Nanobody variants against a phage tail assembly protein

The target is a phage tail assembly protein from Desulfovibrionaceae, or possibly one domain of it. Its binding site combines an exposed strand edge with neighbouring helices and the C-terminal loop.

Target sequence: MAEQTEVKKDVTYSPFTADYEDFDGKERKYTIRFRRPGRKELTTIAKASKAKQFDVMCNIITQIAHPDDAAQMKDIIKNEPVLAMSFVDTVFKKCGSGVVEPGN

Starting nanobody: QVQLVETGGGLVQPGGSLRLSCAASGFTFSSYPMGWARQVPGKGLEWVSRIESPRVKFYQDSVKGRFTISRDNAKSTVYLQMNSLKPEDTAVYYCAKDSYDLFEWYDLWGQGTQVTVSS

In silico complex, binder last:
Amino acid sequence: MAEQTEVKKDVTYSPFTADYEDFDGKERKYTIRFRRPGRKELTTIAKASKAKQFDVMCNIITQIAHPDDAAQMKDIIKNEPVLAMSFVDTVFKKCGSGVVEPGN
Amino acid sequence: QVQLVETGGGLVQPGGSLRLSCAASGFTFSSYPMGWARQVPGKGLEWVSRIESPRVKFYQDSVKGRFTISRDNAKSTVYLQMNSLKPEDTAVYYCAKDSYDLFEWYDLWGQGTQVTVSS
């Protein structure tokens, strides 16, 4: 019997753990859970002017963070903006990942 | 010639350790983030870890606390220390060169090294 009901979209959050040494040399460990960024988030980044892209990316990384982790992500953005951009880069590359073939 | 060459794989019992090495050549190694991914037979590539600098490292949840990524820029080598190995860590492990371009995929991969965790 074929299923006729609309399948609910599952929201899966994956944890990302960063080991980070701050400017003062203090070791910090952050684990933030993120869902996959979707086309909406990617389109929002693409429409932003270059002058606005940092703020847009920070807003999006907070929006895709697990709700329970969002406050910590905001604190990272405020206090450790270089690490915040490292999270953005890591999350988008993992979540935008397909298999990239060597040498091509 | 630009290449990455992994070594250090092998057969190990559960609970054991292995250290993978990835020697890079043909590009300015210190300018790029490096990473490790693995492929379990019958599945796609799974991201494992990423290092931007000695001070900025990322791990997937299933390996955090057990695996440590590091790099030696003078030797153009990235390492993955794997402790407390489990059968589910069995895979071909690939070293990868990242770029700093947002939305760019890893753009250079090694040939892979087999890690087998079995009693």
């Amino acid at each position: 019997m074929a299923e006729q009901t609309e399948v609910k979209k599952d929201v899966t959050y994956s944890p990302f753990t960063a080991d980070y040494e701050d400017f003062d040399g203090k070791e910090r460990k952050y684990t933030i859970r993120f869902r996959r960024p979707g086309r909406k988030e990617l389109t929002t980044i693409a429409k932003a002017s270059k002058a606005k892209q940092f703020d847009v990316m920070c807003n999006i990384i907070t929006q895709i963070a697990h709700p329970d982790d969002a406050a910590q992500m905001k604190d990272i953005i405020k206090n450790e903006p270089v690490l915040a951009m490292s999270f953005v880069d890591t999350v988008f590359k993992k979540c935008g990942s397909g298999v990239v073939e060597p040498g091509n | 010639q630009v290449q990455l060459v992994e070594t250090g794989g092998g057969l190990v019992q559960p609970g054991g350790s292995l250290r993978l090495s990835c020697a890079a050549s043909g590009f300015t190694f210190s300018s790029y983030p490096m990473g490790w991914a693995r492929q379990v037979p019958g599945k796609g590539l799974e991201w494992v870890s990423r290092i931007e600098s000695p001070r900025v490292k990322f791990y997937q949840d299933s390996v955090k606390g057990r695996f440590t990524i590091s790099r030696d820029n003078a030797k153009s080598t990235v390492y993955l220390q794997m402790n407390s190995l489990k059968p589910e860590d069995t895979a071909v492990y690939y070293c990868a060169k990242d770029s700093y371009d947002l939305f760019e995929w890893y753009d250079l991969w090694g040939q892979g090294t087999q890690v087998t965790v079995s009693s």

All structures and binding effects described here are computed, not measured. Numbering is sequential along each chain and follows no antibody scheme.

Candidate 1 has tryptophan in place of Phe58, a residue in the binder's CDR2 loop that packs against target Ala18, Ser86, Phe87 and Thr90. Under this mutation, predicted affinity moves downward. No reliable pose emerges; the double ring may be too large for this spot between strand and helix.

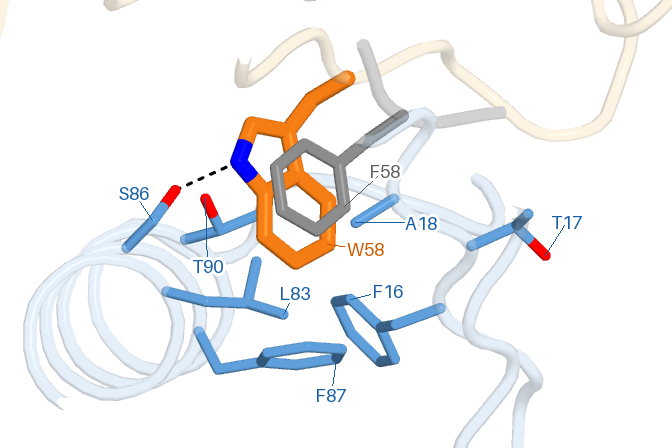
Binder Phe58 (gray) and its tryptophan replacement (orange), with target residues including Ala18, Ser86, Phe87 and Thr90 (blue). Throughout, dashed lines are the polar contacts of just the one model drawn; the description keeps to bonds found in a majority of the models.

Candidate 2 has threonine in place of Phe58, at the same junction of strand and helix. With threonine, the binder likely ranks below the starting design. Its placement is uncertain, but a short polar side chain probably cannot fill the ring's space.

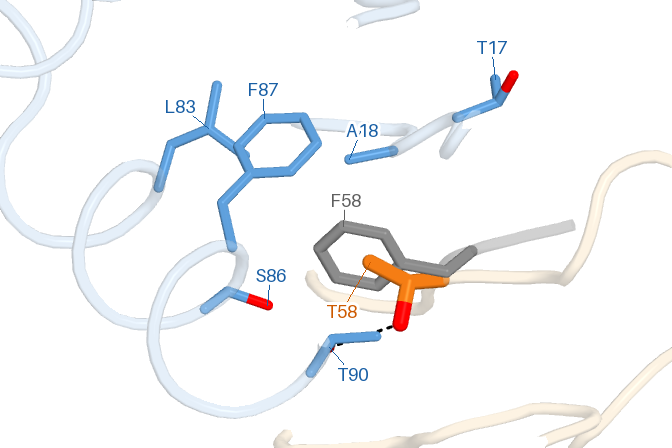
Threonine in place of Phe58, near target Ala18, Phe87 and Thr90.

Candidate 3 has asparagine in place of CDR2 Arg55, which lies against target Glu21 and shares a backbone hydrogen bond with it. In simulations of the complex, this variant is predicted to bind less favorably than the starting design. No dependable pose results. Asparagine could keep the backbone bond, so arginine's length or positive charge may be what matters.

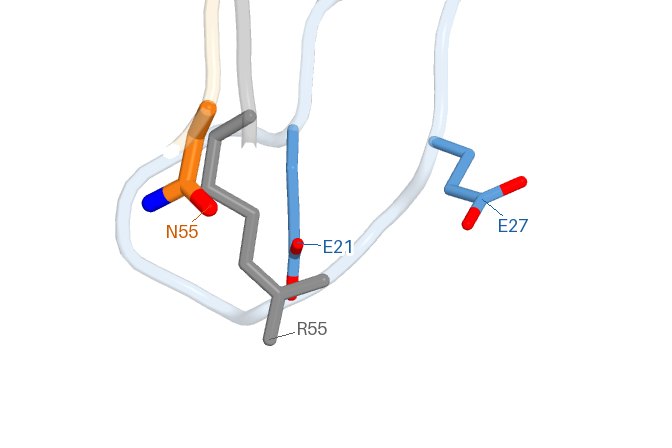
Asparagine in place of Arg55, near target Glu21 and Glu27.

Candidate 4 has asparagine in place of CDR2 Val56, which rests on target Tyr20. Relative to the starting design, predicted binding deteriorates. The new contacts are unresolved, though a polar amide is plausibly a poorer partner for the aromatic ring.

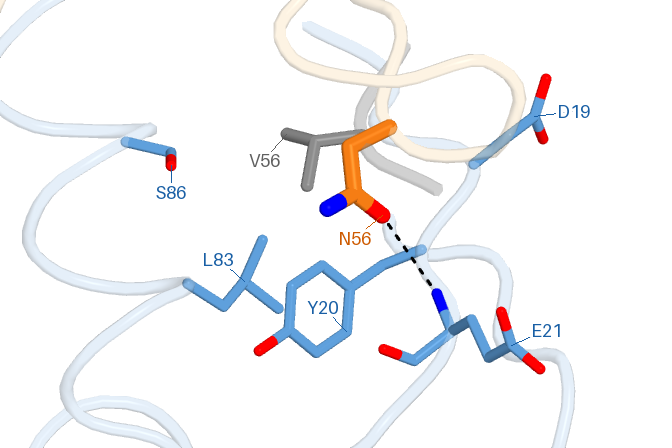
Asparagine in place of Val56, near target Tyr20 and Leu83.

Candidate 5 has arginine in place of CDR2 Lys57, whose backbone pairs with that of target Asp19. If this mutation is made, binding is expected to be comparable, and lysine stays. Arginine keeps the pairing, packs against Asp19 and forms a salt bridge with target Glu27. Binder Trp105 meanwhile loses target Gly96, Ser97 and Gly98, possibly offsetting those additions.

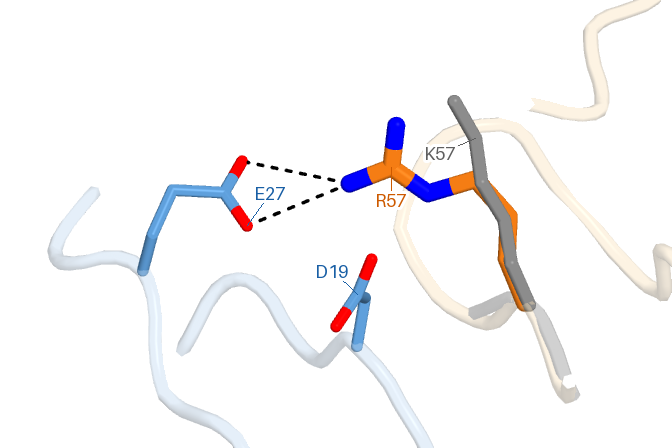
Arginine in place of Lys57, near target Asp19 and Glu27.

Candidate 6 has isoleucine in place of Val56, the partner of target Tyr20. Under this mutation, predicted affinity moves upward, making it the best design so far. Isoleucine still rests on Tyr20, and its extra carbon may fit more snugly. Elsewhere, binder Leu45 loses target Val99, and binder Trp105 loses target Gly98.

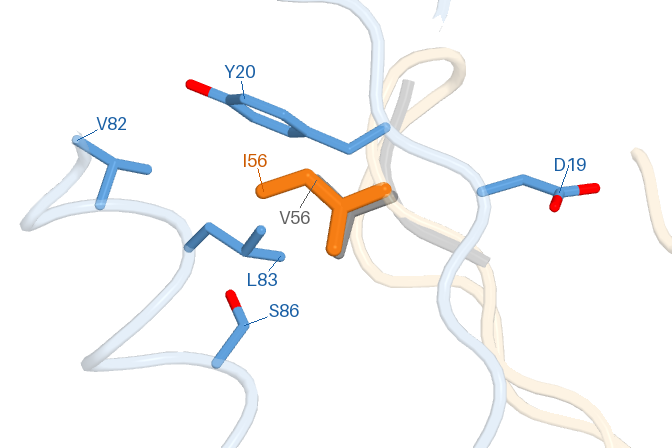
Isoleucine in place of Val56, near target Tyr20, Val82 and Leu83.

Candidate 7 has glycine in place of Tyr100, a residue in the binder's CDR3 loop with no lasting target contact. With glycine, the binder likely ranks alongside the best design so far, which is retained. Glycine makes no steady contact either, suggesting that the ring contributes little.

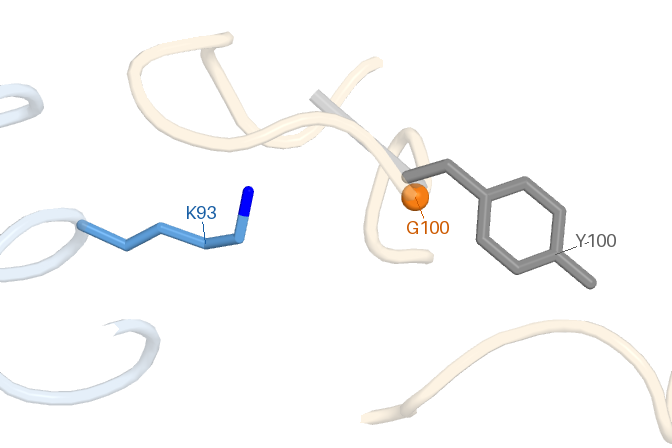
Glycine in place of Tyr100, near target Lys93.

Candidate 8 has leucine in place of Ile56, which sits against target Tyr20. In simulations, this variant is predicted to bind less favorably than the best design so far. It cannot be positioned reliably. Because the two residues are isomers, the difference points to shape, perhaps branching close to the backbone.

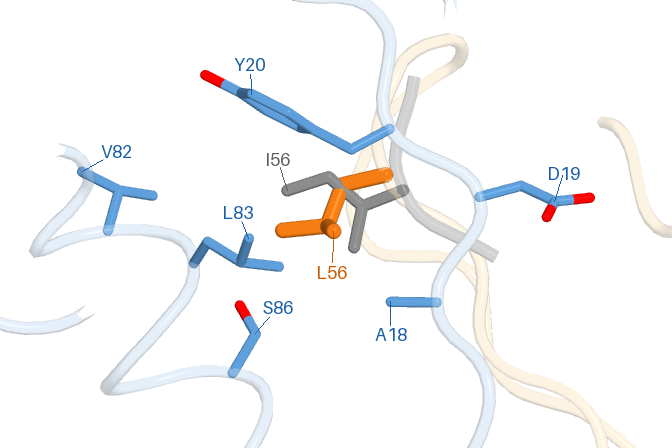
Leucine in place of Ile56, near target Tyr20 and Leu83.

Candidate 9 has proline in place of CDR3 Phe103, which touches target Ile45 and Met57. Relative to the best design so far, computed binding deteriorates. The pose is unsettled; proline may both cover less of this hydrophobic patch and distort the loop.

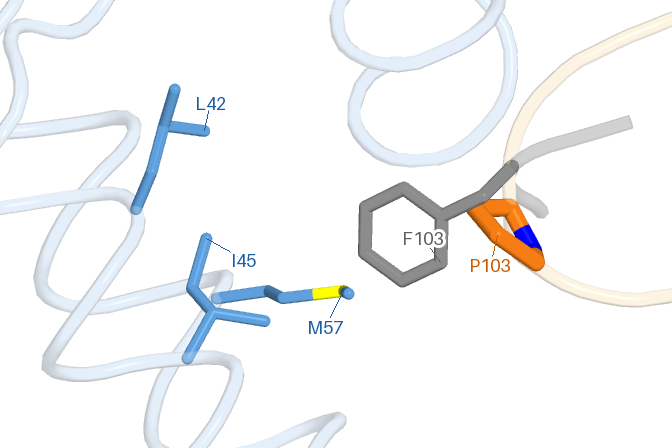
Proline in place of Phe103, near target Leu42, Ile45 and Met57.

Candidate 10 has threonine in place of Phe58, now alongside Ile56. The original ring still contacts target Ala18, Ser86, Phe87 and Thr90. If this mutation is made, binding is expected to be far poorer. Again no trustworthy pose appears, and lost aromatic packing is the probable cause.

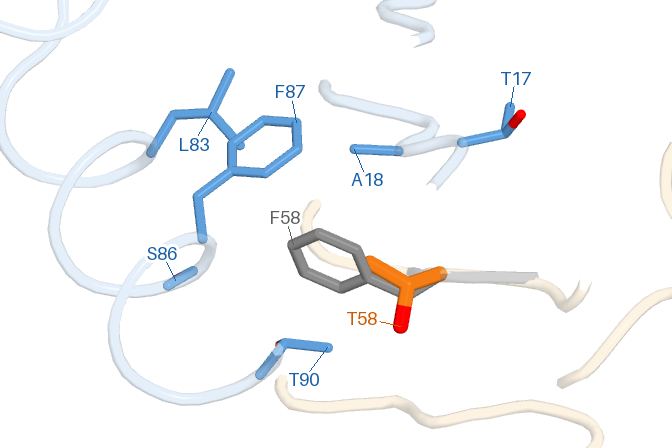
Threonine in place of Phe58, laid onto the earlier design's pose, near target Ala18, Phe87 and Thr90.

Candidate 11 has tyrosine in place of Phe58, adding a hydroxyl to the ring that meets target Ala18 and Phe87. Under this mutation, predicted affinity moves sharply downward. Its contacts cannot be assigned, but the site may offer the hydroxyl neither room nor a hydrogen-bond partner.

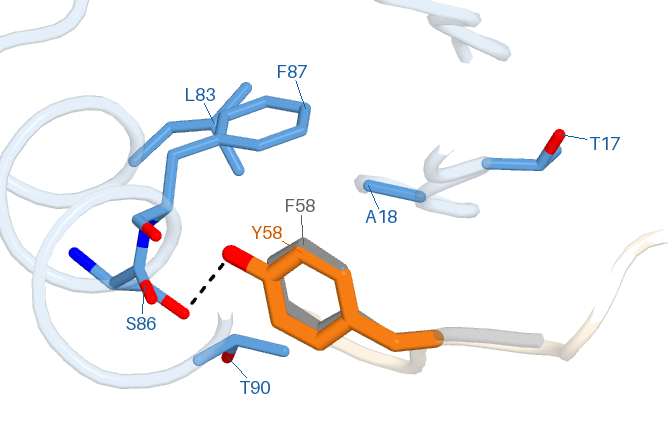
Tyrosine in place of Phe58, near target Ala18, Leu83 and Phe87.

Candidate 12 has arginine in place of Lys57, the backbone partner of target Asp19, this time beside Ile56. With arginine, the binder likely ranks level with the best design so far, and lysine stays. The Asp19 contacts and the salt bridge to target Glu27 recur, and binder Ile56 reaches target Leu83. A repeated tie suggests that this salt bridge is worth little, perhaps because water competes for it.

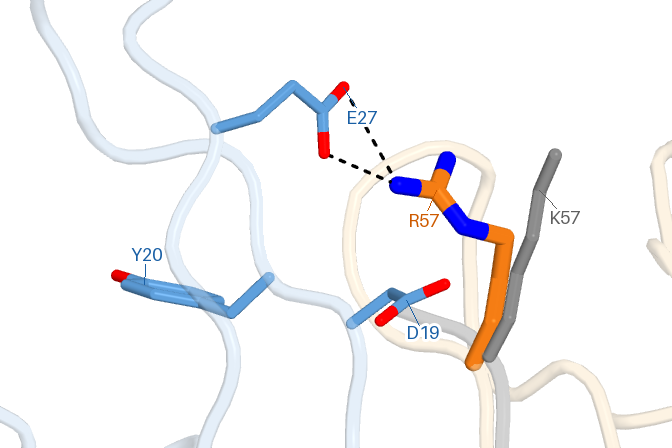
Arginine in place of Lys57, near target Asp19, Tyr20 and Glu27.

Candidate 13 has glycine in place of CDR3 Asp101, whose backbone hydrogen-bonds to target Lys93. In simulations, this variant is predicted to bind about as favorably as the best design so far and is not adopted. Glycine holds no steady contact, so that bond appears dispensable here.

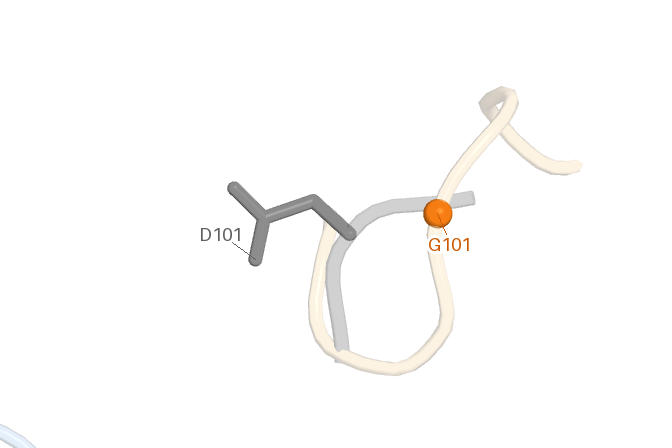
Glycine in place of Asp101, with the old binder laid onto the new pose and no target residue close enough to draw.

Candidate 14 has tyrosine in place of Ile56, which leans on target Tyr20. Relative to the best design so far, predicted binding deteriorates greatly. No convincing pose is found; the ring probably overfills a space suited to valine or isoleucine.

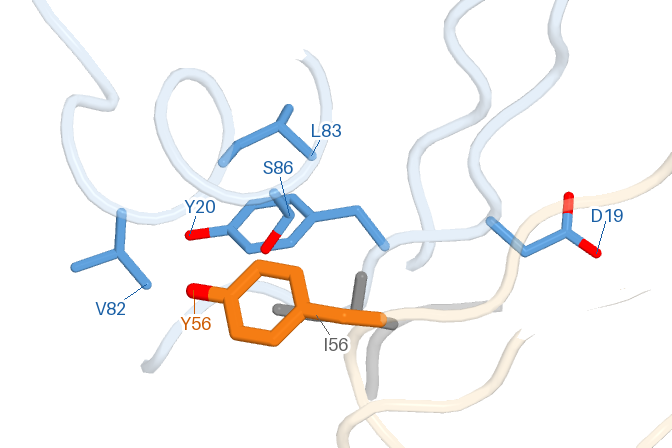
Tyrosine in place of Ile56, near target Tyr20, Val82 and Leu83.

Candidate 15 has glycine in place of CDR3 Trp105, which packs against target Val99 and Val100. If this mutation is made, binding is expected to be better, and it is carried forward. Glycine only grazes target Lys93, but binder Leu102 gains target Ile45 and binder Phe103 gains target Ala46. Target Asp89 no longer touches Leu102 or lies close to the like-charged binder Asp98. Removing the bulky ring may let CDR3 settle against the hydrophobic patch with less repulsion.

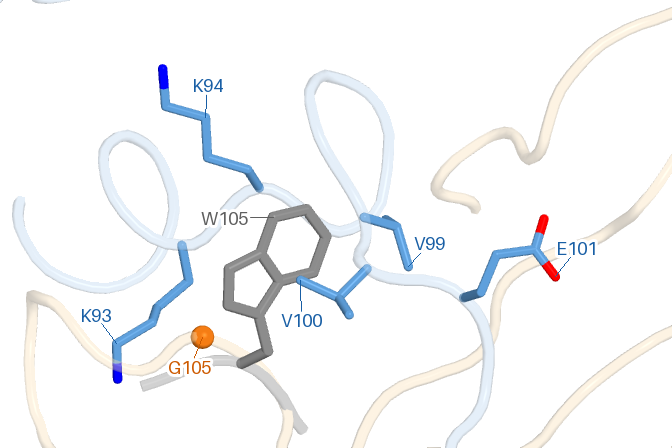
Glycine in place of Trp105, near target Lys93, Val99 and Val100.

Candidate 16 has asparagine in place of CDR3 Tyr106, which only brushes target Lys93. Under this mutation, predicted affinity moves downward. Asparagine has no lasting contact, binder Leu102 shifts from target Ile45 to Met57, and binder Arg50 is no longer near Lys93. Direct contacts explain little, so the tyrosine may instead support the loop's shape.

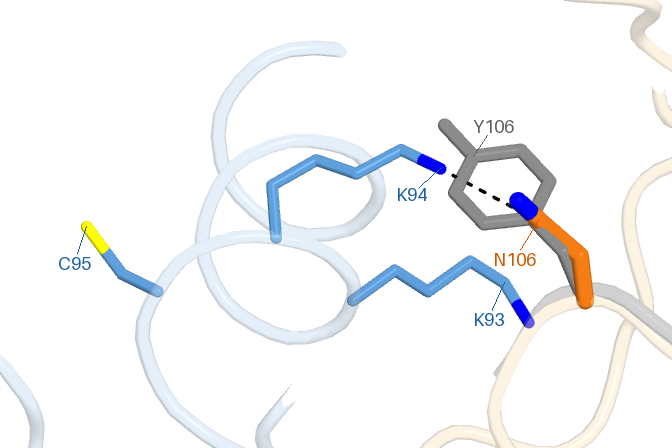
Asparagine in place of Tyr106, near target Lys93, Lys94 and Cys95.

Candidate 17 has asparagine in place of Ser53, glycine in place of Tyr100 and asparagine in place of Asp101. The CDR2 serine has no steady contact, while the two CDR3 residues scarcely reach target Lys93. With these mutations, the binder likely ranks above the best design so far, and all three are kept. The Asn101 backbone hydrogen-bonds to Lys93 and binder Tyr106 packs against that lysine, whereas Gly100 only skims it and Asn53 stays free. A better fit around Lys93 is plausible, but no single mutation can be credited.

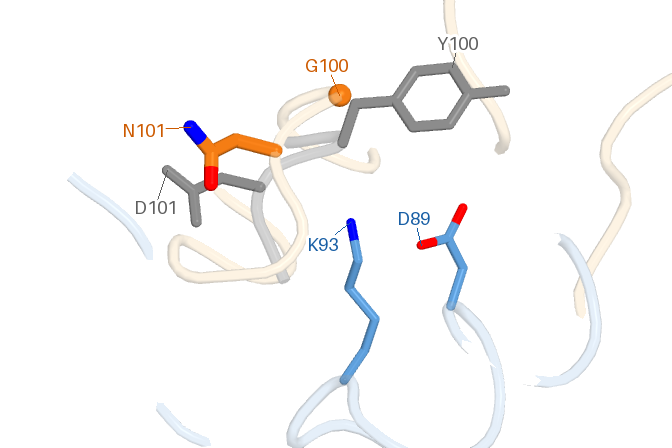
Asparagine in place of Asp101 and glycine in place of Tyr100, near target Asp89 and Lys93.

Candidate 18 has asparagine in place of CDR2 Arg50, which forms a salt bridge with target Asp89 and a hydrogen bond with target Thr90, packing against both near the like-charged target Lys93. In simulations, this variant is predicted to bind far less favorably than the best design so far. Asparagine keeps only the Thr90 bond, and binder Asp98 again lies close to Asp89. Binder Ile56 gains target Leu83 and Ser86, but binder Trp47, Asn101 and Leu102 lose their links to target Cys95, Lys93 and Ile45, respectively. Arginine's reach and charge probably anchor this region.

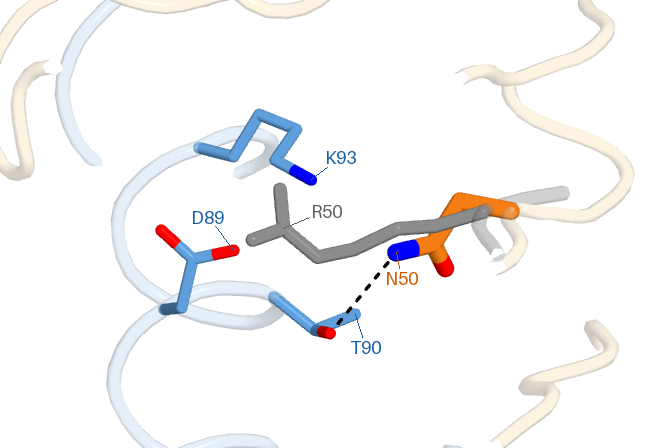
Asparagine in place of Arg50, near target Asp89, Thr90 and Lys93.

The best design overall is candidate 17, carrying Asn53, Ile56, Gly100, Asn101 and Gly105. It is predicted to bind far better than the starting design, with moderate confidence in the modelled interface.

Final sequence: QVQLVETGGGLVQPGGSLRLSCAASGFTFSSYPMGWARQVPGKGLEWVSRIENPRIKFYQDSVKGRFTISRDNAKSTVYLQMNSLKPEDTAVYYCAKDSGNLFEGYDLWGQGTQVTVSS

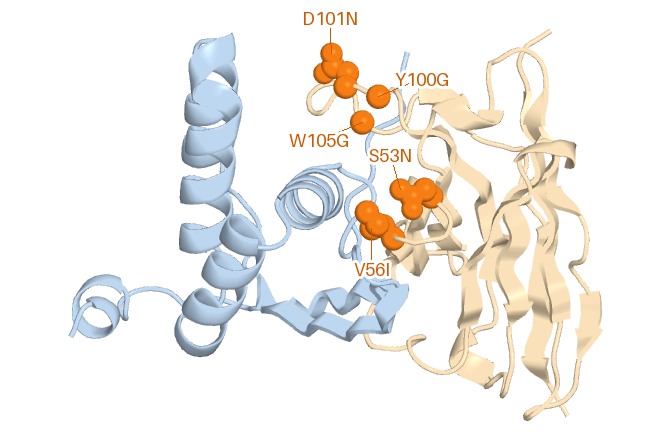
The final complex, with the target pale blue, the binder pale orange and side chains that differ from the start as orange spheres.

The predictions favor a binder whose CDR2 backbone, at positions 55, 57 and 59, pairs with the target strand at Glu21, Asp19 and Thr17. Along that stretch they prefer phenylalanine at 58, a beta-branched hydrophobic residue at 56, with isoleucine ahead of valine, and arginine at 55; lysine and arginine serve equally at 57. Against the target helices, they favor arginine at binder position 50 facing target Asp89, while binder Leu102 and Phe103 cover the hydrophobic patch around target Ile45. Glycine at binder position 105 and tyrosine at 106 suit this arrangement, as does the combination of Asn53, Gly100 and Asn101. The binder's Trp47 and Trp109 add packing and its Asp98 pairs with target Lys93, though these, like Leu102, are untested by mutation.

The predictions disfavor tryptophan, tyrosine or threonine at binder position 58; asparagine, leucine or tyrosine at 56; proline at 103; and asparagine at 50, 55 or 106. The largest predicted losses arise at 50, 56 and 58, where charge and shape appear to matter most.